The binder covered a mostly helical surface of a PA2169 family four-helix-bundle protein from Dyella. A hydrophobic strip, rich in leucine and valine, ran along this surface, bordered by polar and charged side chains.

Target sequence: MPVAQRHYDIRVLNRLISLTLDSAEQYSQAMGDARSAELTQVLRIRCRERLALSARLRDQVDAIGGDPKDDGSLVAPLQRAMSNLYYVLHEGDWAVVEEVDRREGLLKQKYCDVLQEGHLSPQPRETVLGAYETIQSAREELAKLKRIFRRGHR

Starting design, a 73-residue minibinder: SDERVPRAIRQLREVAGRVRRRPTAMSREERERYGERANELFERYARRVDEGDDGPEEAADELLEFLDEIDRA

Folding the sequences together gives this model.
């Protein structure tokens, strides 16, 4: 593998690792503000899922000889502080669902952008695609919850 | 930069803590109003992070101005 291609693959994978870890922490934070046991369980499942996705991405970085990132992004603490204020001002499970859906949409878009650019080597690309499909499926399920909690919020 | 983001984080945490400790100090209408404004800022923050290197710092400036307004109210 050319050095430039390997460095690109590692850089992109490590960026996605950080963003996916941010998502896991976001779900963990949201569990602290959810009131419904059903919502709390969904958030717990998503948190574990995001940790598993980041682990697969980390394994891919290892496989191509990179140093896998083990922490979230530099802006994640600001994002979490903003989400906490949002939960405090709005209160209720609808606010939790709205905020996590918004954040997951941003994560999904990042995965989509990487895949659309088309520069990843085949094996890293397959790993990223699998994670993207998991994120997309989870977001479709979240959209169903969003409709339920939005109606109940009235 | 390295100063605006840490300051915004501290201020966000402090404001949230004050609202939690005194939930009746702010009326329901005020909480809804500030919540709507906070949601607008969160949307811009998310977009700014995706659009450029200065996004988080610009978002921090907007947040600090909003938080100053809450403190004066």
């Amino acid at each position: 593998m050319p050095v430039a291609q390997r460095h690109y693959d590692i850089r992109v994978l490590n960026r996605l690792i950080s963003l996916t870890l941010d998502s896991a922490e976001q779900y963990s934070q949201a569990m602290g503000d959810a009131r419904s046991a059903e919502l709390t369980q969904v958030l717990r499942i998503r948190c574990r899922e995001r940790l598993a996705l980041s682990a697969r991405l980390r394994d891919q970085v290892d496989a191509i000889g990179g140093d896998p990132k083990d922490d979230g992004s530099l802006v994640a603490p600001l994002q979490r502080a903003m989400s906490n204020l949002y939960y405090v001002l709005h209160e209720g499970d609808w606010a939790v669902v709205e905020e996590v859906d918004r954040r997951e949409g941003l994560l999904k878009q990042k995965y989509c952008d990487v895949l659309q650019e088309g520069h990843l080597s085949p094996q890293p690309r397959e790993t990223v695609l699998g994670a993207y499909e998991t994120i997309q499926s989870a977001r479709e399920e979240l959209a169903k919850l969003k409709r339920i909690f939005r109606r109940g919020h009235r | 930069s390295d100063e605006r983001v840490p300051r915004a984080i501290r201020q966000l945490r402090e404001v949230a803590g004050r609202v939690r400790r005194r939930p009746t100090a702010m009326s329901r209408e005020e909480r809804e109003r500030y919540g709507e404004r906070a949601n607008e800022l969160f949307e811009r923050y998310a977009r700014r992070v995706d659009e450029g290197d200065d996004g988080p710092e610009e978002a921090a400036d907007e947040l600090l101005e909003f938080l100053d307004e809450i403190d004066r109210a």

At the start, binder helix 1 followed the target from P77 to V88, while helix 2 lay across target M82 and Y86 and reached R102. Helix 3 met target V75 and M82. All structures and outcomes here were computed, and binding was never measured. Each round applied one or more swaps to the parent, the best design up to that point.

## Round 1: V49I

The predicted effect of V49I was positive. In helix 2, valine had made no stable contact with the target, whereas isoleucine rested against target V75. Its extra carbon probably bridged a gap to the hydrophobic strip. This design became the parent.

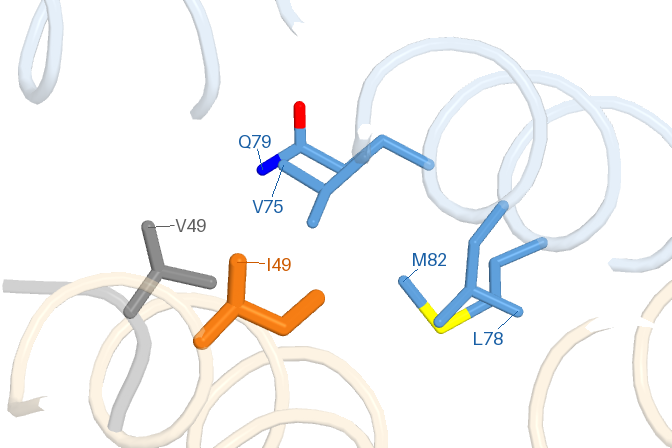
V49I near target V75, L78, Q79 and M82, with the old side chain gray, the new one orange and target residues blue. Here and below, any dashes link polar atoms that lie close in one sampled model; the text follows the consensus of the predictions, so the two can differ.

## Round 2: E43D and L63A

Together, E43D and L63A had a positive predicted effect. In helix 2, the shorter D43 kept the salt bridge to target R102 without lying against that side chain. In helix 3, A63 only grazed target L78 and M82, which leucine had covered. Elsewhere, binder R13 gained contacts with target Q29 and A81, while binder L12 left target L85. Neither swap could be credited alone, and both were kept.

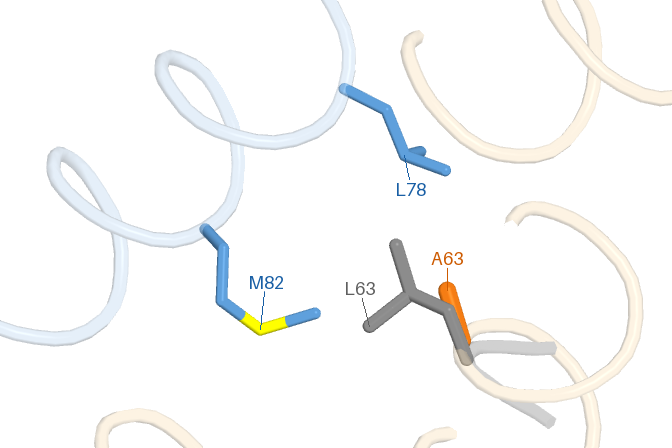
L63A beside target L78 and M82, with the old binder laid onto the new pose.

## Round 3: E32R, N39Q and R47Q

For E32R, N39Q and R47Q, all in helix 2, the predicted effect was positive. R32 settled against target H90, which glutamate had hardly reached. N39 had contacted target Y86 and hydrogen-bonded to R102; the longer Q39 lay against target M82, Y86 and R102 and hydrogen-bonded to E99. Position 47 had no lasting contact in either form.

The binder shifted, restoring its L12 contact with target L85 and releasing its R13 contacts. Longer reach at 32 and 39 may have helped, but the round did not separate the swaps. All three were carried forward.

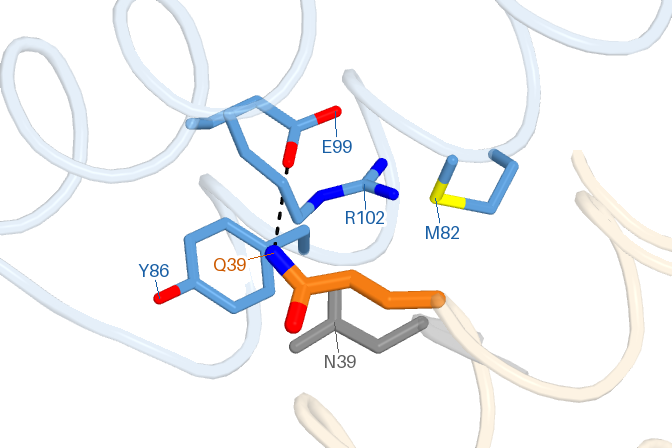
N39Q among target M82, Y86, E99 and R102.

## Round 4: R32D

R32D gave a negative predicted effect. Aspartate scarcely reached target H90, much like the original glutamate, suggesting that arginine's long side chain suited this histidine better than an acid did. The pose moved, and despite new salt bridges elsewhere, binder L12 and F42 lost target L85 and L78, respectively. The parent was retained.

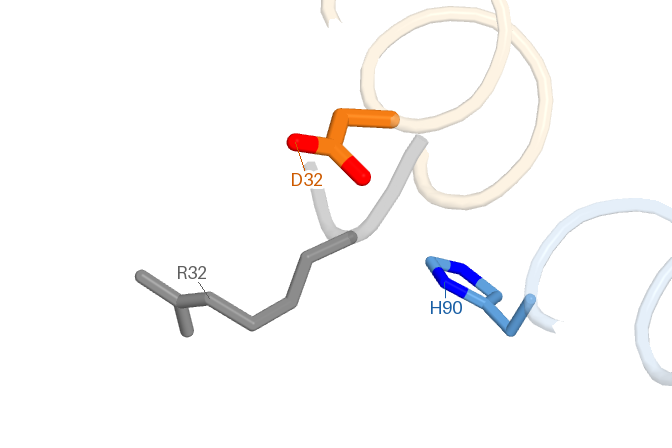
R32D next to target H90.

## Round 5: R13L

With R13L, the predicted effect was strongly negative. This helix 1 position had no persistent contact in the parent, while leucine leaned on target L78. The binder moved, its I9 leaving target P77 and its L12 leaving target A81 and M82. The added hydrophobic contact may have drawn the helix out of a better fit. The swap was dropped.

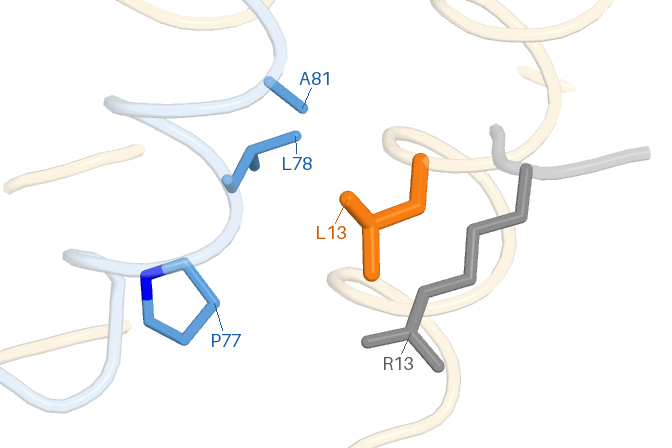
R13L near target P77, L78 and A81, with the old binder overlaid on the new pose.

## Round 6: P6R, R7E and R32D

Combining P6R, R7E and R32D had a large negative predicted effect. Positions 6 and 7, early in helix 1, held no stable target contact before or after. D32 largely let go of target H90, and the pose shifted. The cost exceeded that of R32D alone, suggesting a contribution from the helix 1 swaps. None was kept.

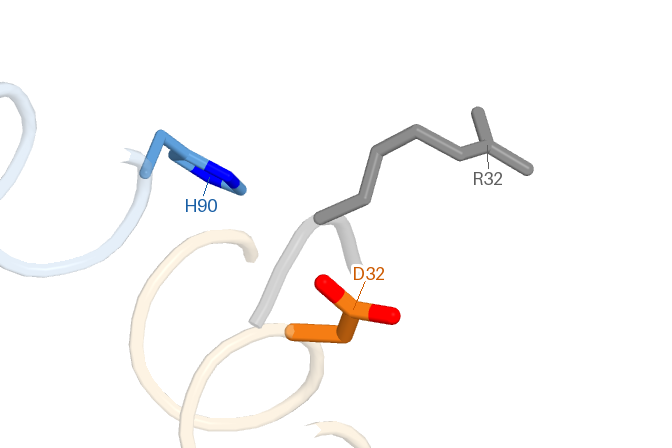
The R32D swap and target H90.

## Round 7: P6R and D50E

The predicted effect of P6R with D50E was strongly negative. In helix 2, D50 had formed a salt bridge with target R15 and touched V75. E50 kept that bridge and added one to target K110, but left V75. Binder Q39 and D43 lost their links to target E99 and R103, respectively, and binder R6 had no regular partner. An extra salt bridge thus did not ensure a better design, and the parent stood.

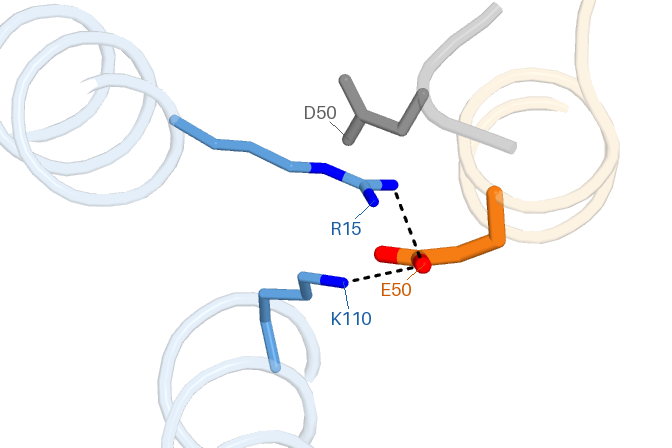
D50E with target R15 and K110, the old binder superimposed on the new pose.

## Round 8: P6R

On its own, P6R produced a large negative predicted effect, so it could have accounted for rounds 6 and 7. Neither residue engaged the target steadily, yet binder L12 lost target L85, and binder A46 lost target V75 and Q79. Direct contacts did not explain this; proline's rigid ring may have shaped the start of helix 1. P6 stayed.

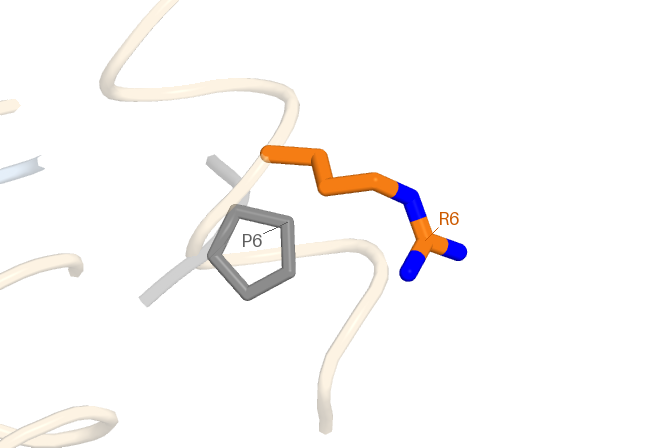
P6R, with no target residue close enough to be drawn.

## Round 9: L12V and G35S

L12V and G35S were strongly negative in their joint predicted effect. In helix 1, V12 still met target A81, M82 and L85. In helix 2, glycine had only brushed target Y86, L89 and H90, whereas serine pressed against Y86. The pose changed, separating binder R32 from target H90 and binder Q39 from target E99. Either shorter reach at 12 or crowding at 35 could have been responsible. Both swaps were discarded.

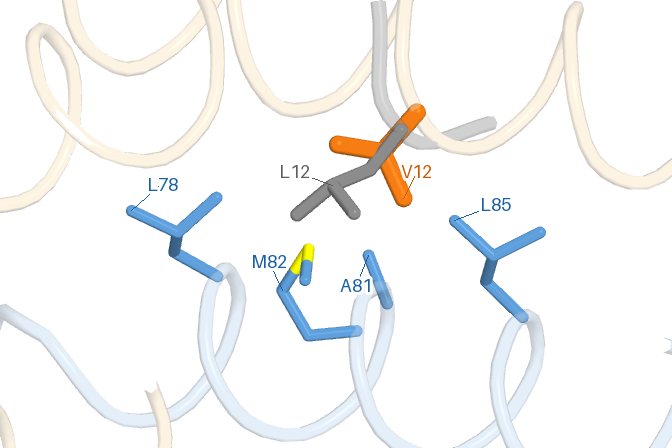
L12V facing target L78, A81, M82 and L85.

## Round 10: R32D and D50E

Pairing R32D with D50E gave a strongly negative predicted effect. D32 made little contact with target H90. In the shifted pose, E50 had only a backbone hydrogen bond with target R15, replacing aspartate's salt bridge and its contact with target V75. As R32D alone had cost less, the longer acid probably added to the penalty here. The parent was unchanged.

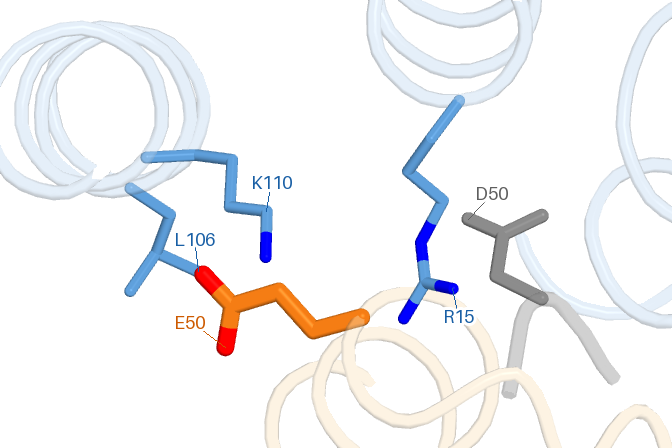
D50E near target R15, L106 and K110, with the old binder laid over the new pose.

## Round 11: S27T

A large negative predicted effect followed S27T. This loop position had no consistent target contact with either side chain, so local contacts offered no explanation. The binder nevertheless shifted, losing contacts with target L78, L85 and R103. Branched threonine may have altered the turn leading into helix 2. Serine was retained.

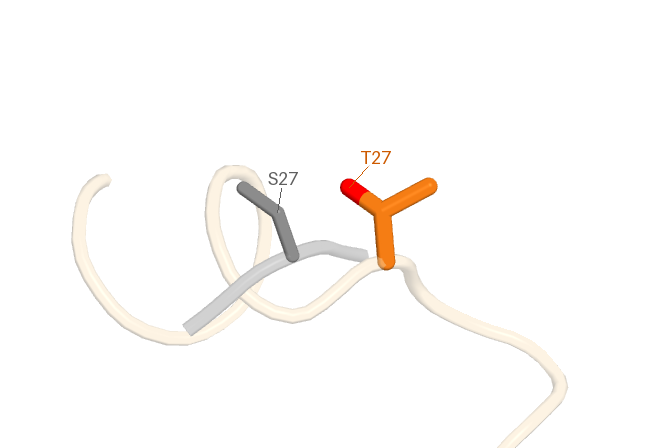
S27T, with no target residue near enough to show.

## Round 12: R20I and Y45M

For R20I with Y45M, the predicted effect was strongly negative. In the parent, R20 in helix 1 hydrogen-bonded to target N84 and lay along V88, while Y45 in helix 2 covered target L78. The variant could not be placed reliably on the target, leaving its contacts unknown. It was set aside.

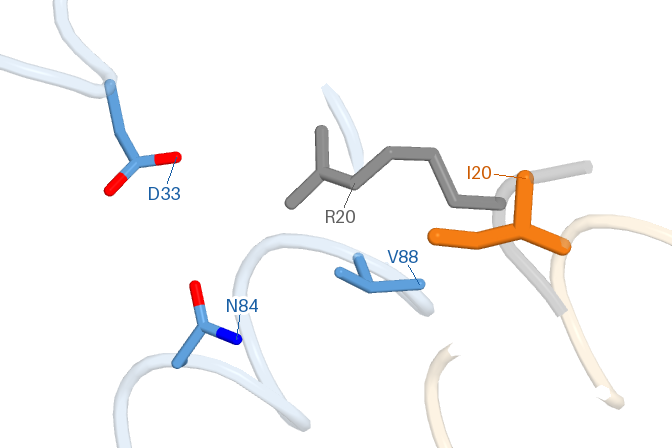
R20I with target D33, N84 and V88.

## Round 13: R20I, R32D and G35S

R20I, R32D and G35S together had a large negative predicted effect. The parent's residues at these positions faced the target stretch from N84 to H90, so the swaps may have disturbed that whole end of the interface. No trustworthy pose emerged to confirm this, and the parent remained.

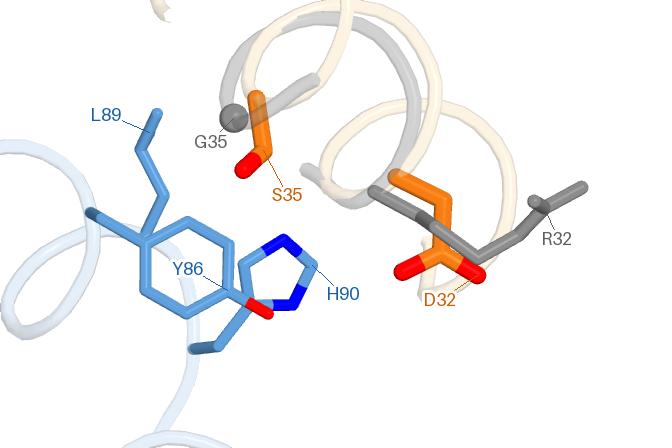
G35S and R32D with target Y86, L89 and H90.

## Round 14: P6R, A25S and R32D

The predicted effect of P6R, A25S and R32D was strongly negative. Position 6 and loop position 25 had no firm target contact before or after, and D32 fell mostly away from target H90. The binder shifted and lost hydrogen bonds to target N84 and E99. Since P6R and R32D had each been unfavorable alone, little could be learned about A25S. All were dropped.

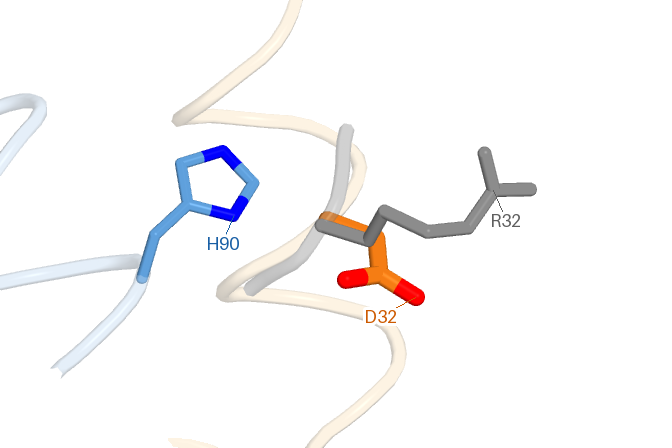
R32D by target H90, with the old binder overlaid on the new pose.

## Round 15: P6R, R32D and G35S

With P6R, R32D and G35S, the predicted effect was large and negative. There was no dependable pose from which to read new contacts. The other variants carrying both P6R and R32D had still been placed, hinting that serine added strain where glycine had sat close to target Y86. The parent was kept.

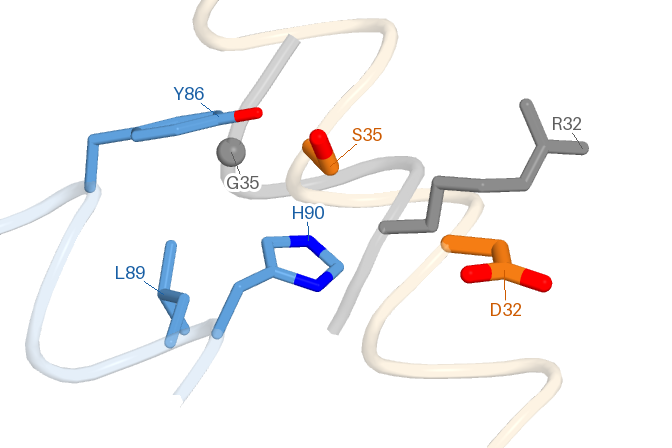
Target Y86, L89 and H90 alongside the G35S and R32D swaps.

## Round 16: R20I

Alone, R20I had a strongly negative predicted effect. Isoleucine touched target N84, L85 and V88, but its side chain could not replace arginine's hydrogen bond to N84. As the pose shifted, binder L12 moved from target A81, M82 and L85 to L78. Arginine's polar tip probably helped align helix 1, and its loss may also have mattered in rounds 12 and 13. The swap was rejected.

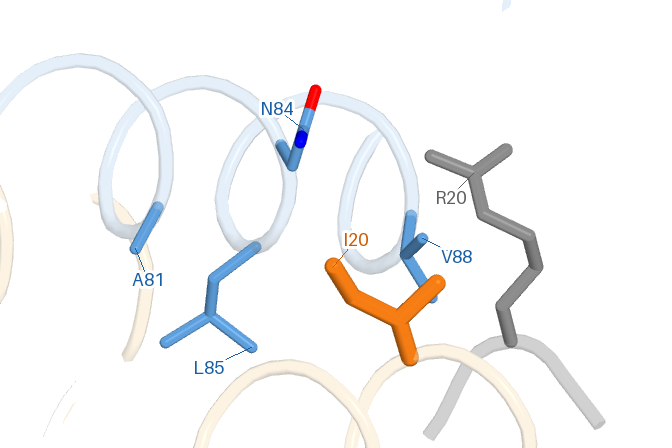
R20I near target A81, N84, L85 and V88, with the old binder superimposed on the new pose.

## The resulting design

The best design came from round 3 and carried E32R, N39Q, E43D, R47Q, V49I and L63A. Relative to the start, the predicted effect was strongly positive, and the interface was modelled with confidence.

Final sequence: SDERVPRAIRQLREVAGRVRRRPTAMSREERRRYGERAQELFDRYAQRIDEGDDGPEEAADEALEFLDEIDRA

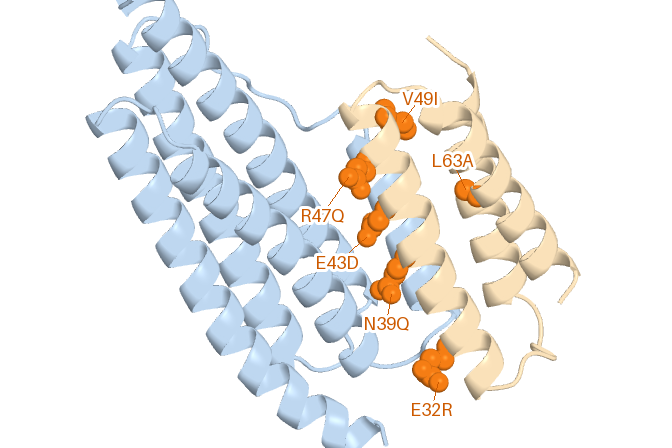
The final complex, with the target pale blue, the binder pale orange and side chains that differ from the start as orange spheres.

## What this target wanted

The predictions favored hydrophobic cover along the target's strip: binder I9, L12, A16 and V19 from target P77 to V88, binder F42 and Y45 around target L78, and binder A46 and I49 at target V75. Isoleucine at 49 was the only gain isolated to one swap.

At the borders, they favored long polar side chains able to lie against a neighbor or hydrogen-bond to it: arginine at 20 by target N84, arginine at 32 on target H90 and, less certainly, glutamine at 39 by target E99. Aspartates complemented the basic residues, binder D43 pairing with target R102 and R103, and binder D50 with target R15.

The predictions argued against R32D, R13L and R20I, while D50E, G35S, L12V and Y45M were disfavored only in combinations. They also favored leaving binder P6 and S27 intact, although neither steadily touched the target. In these models, a new contact was worth pursuing only if the fit of the whole interface held up.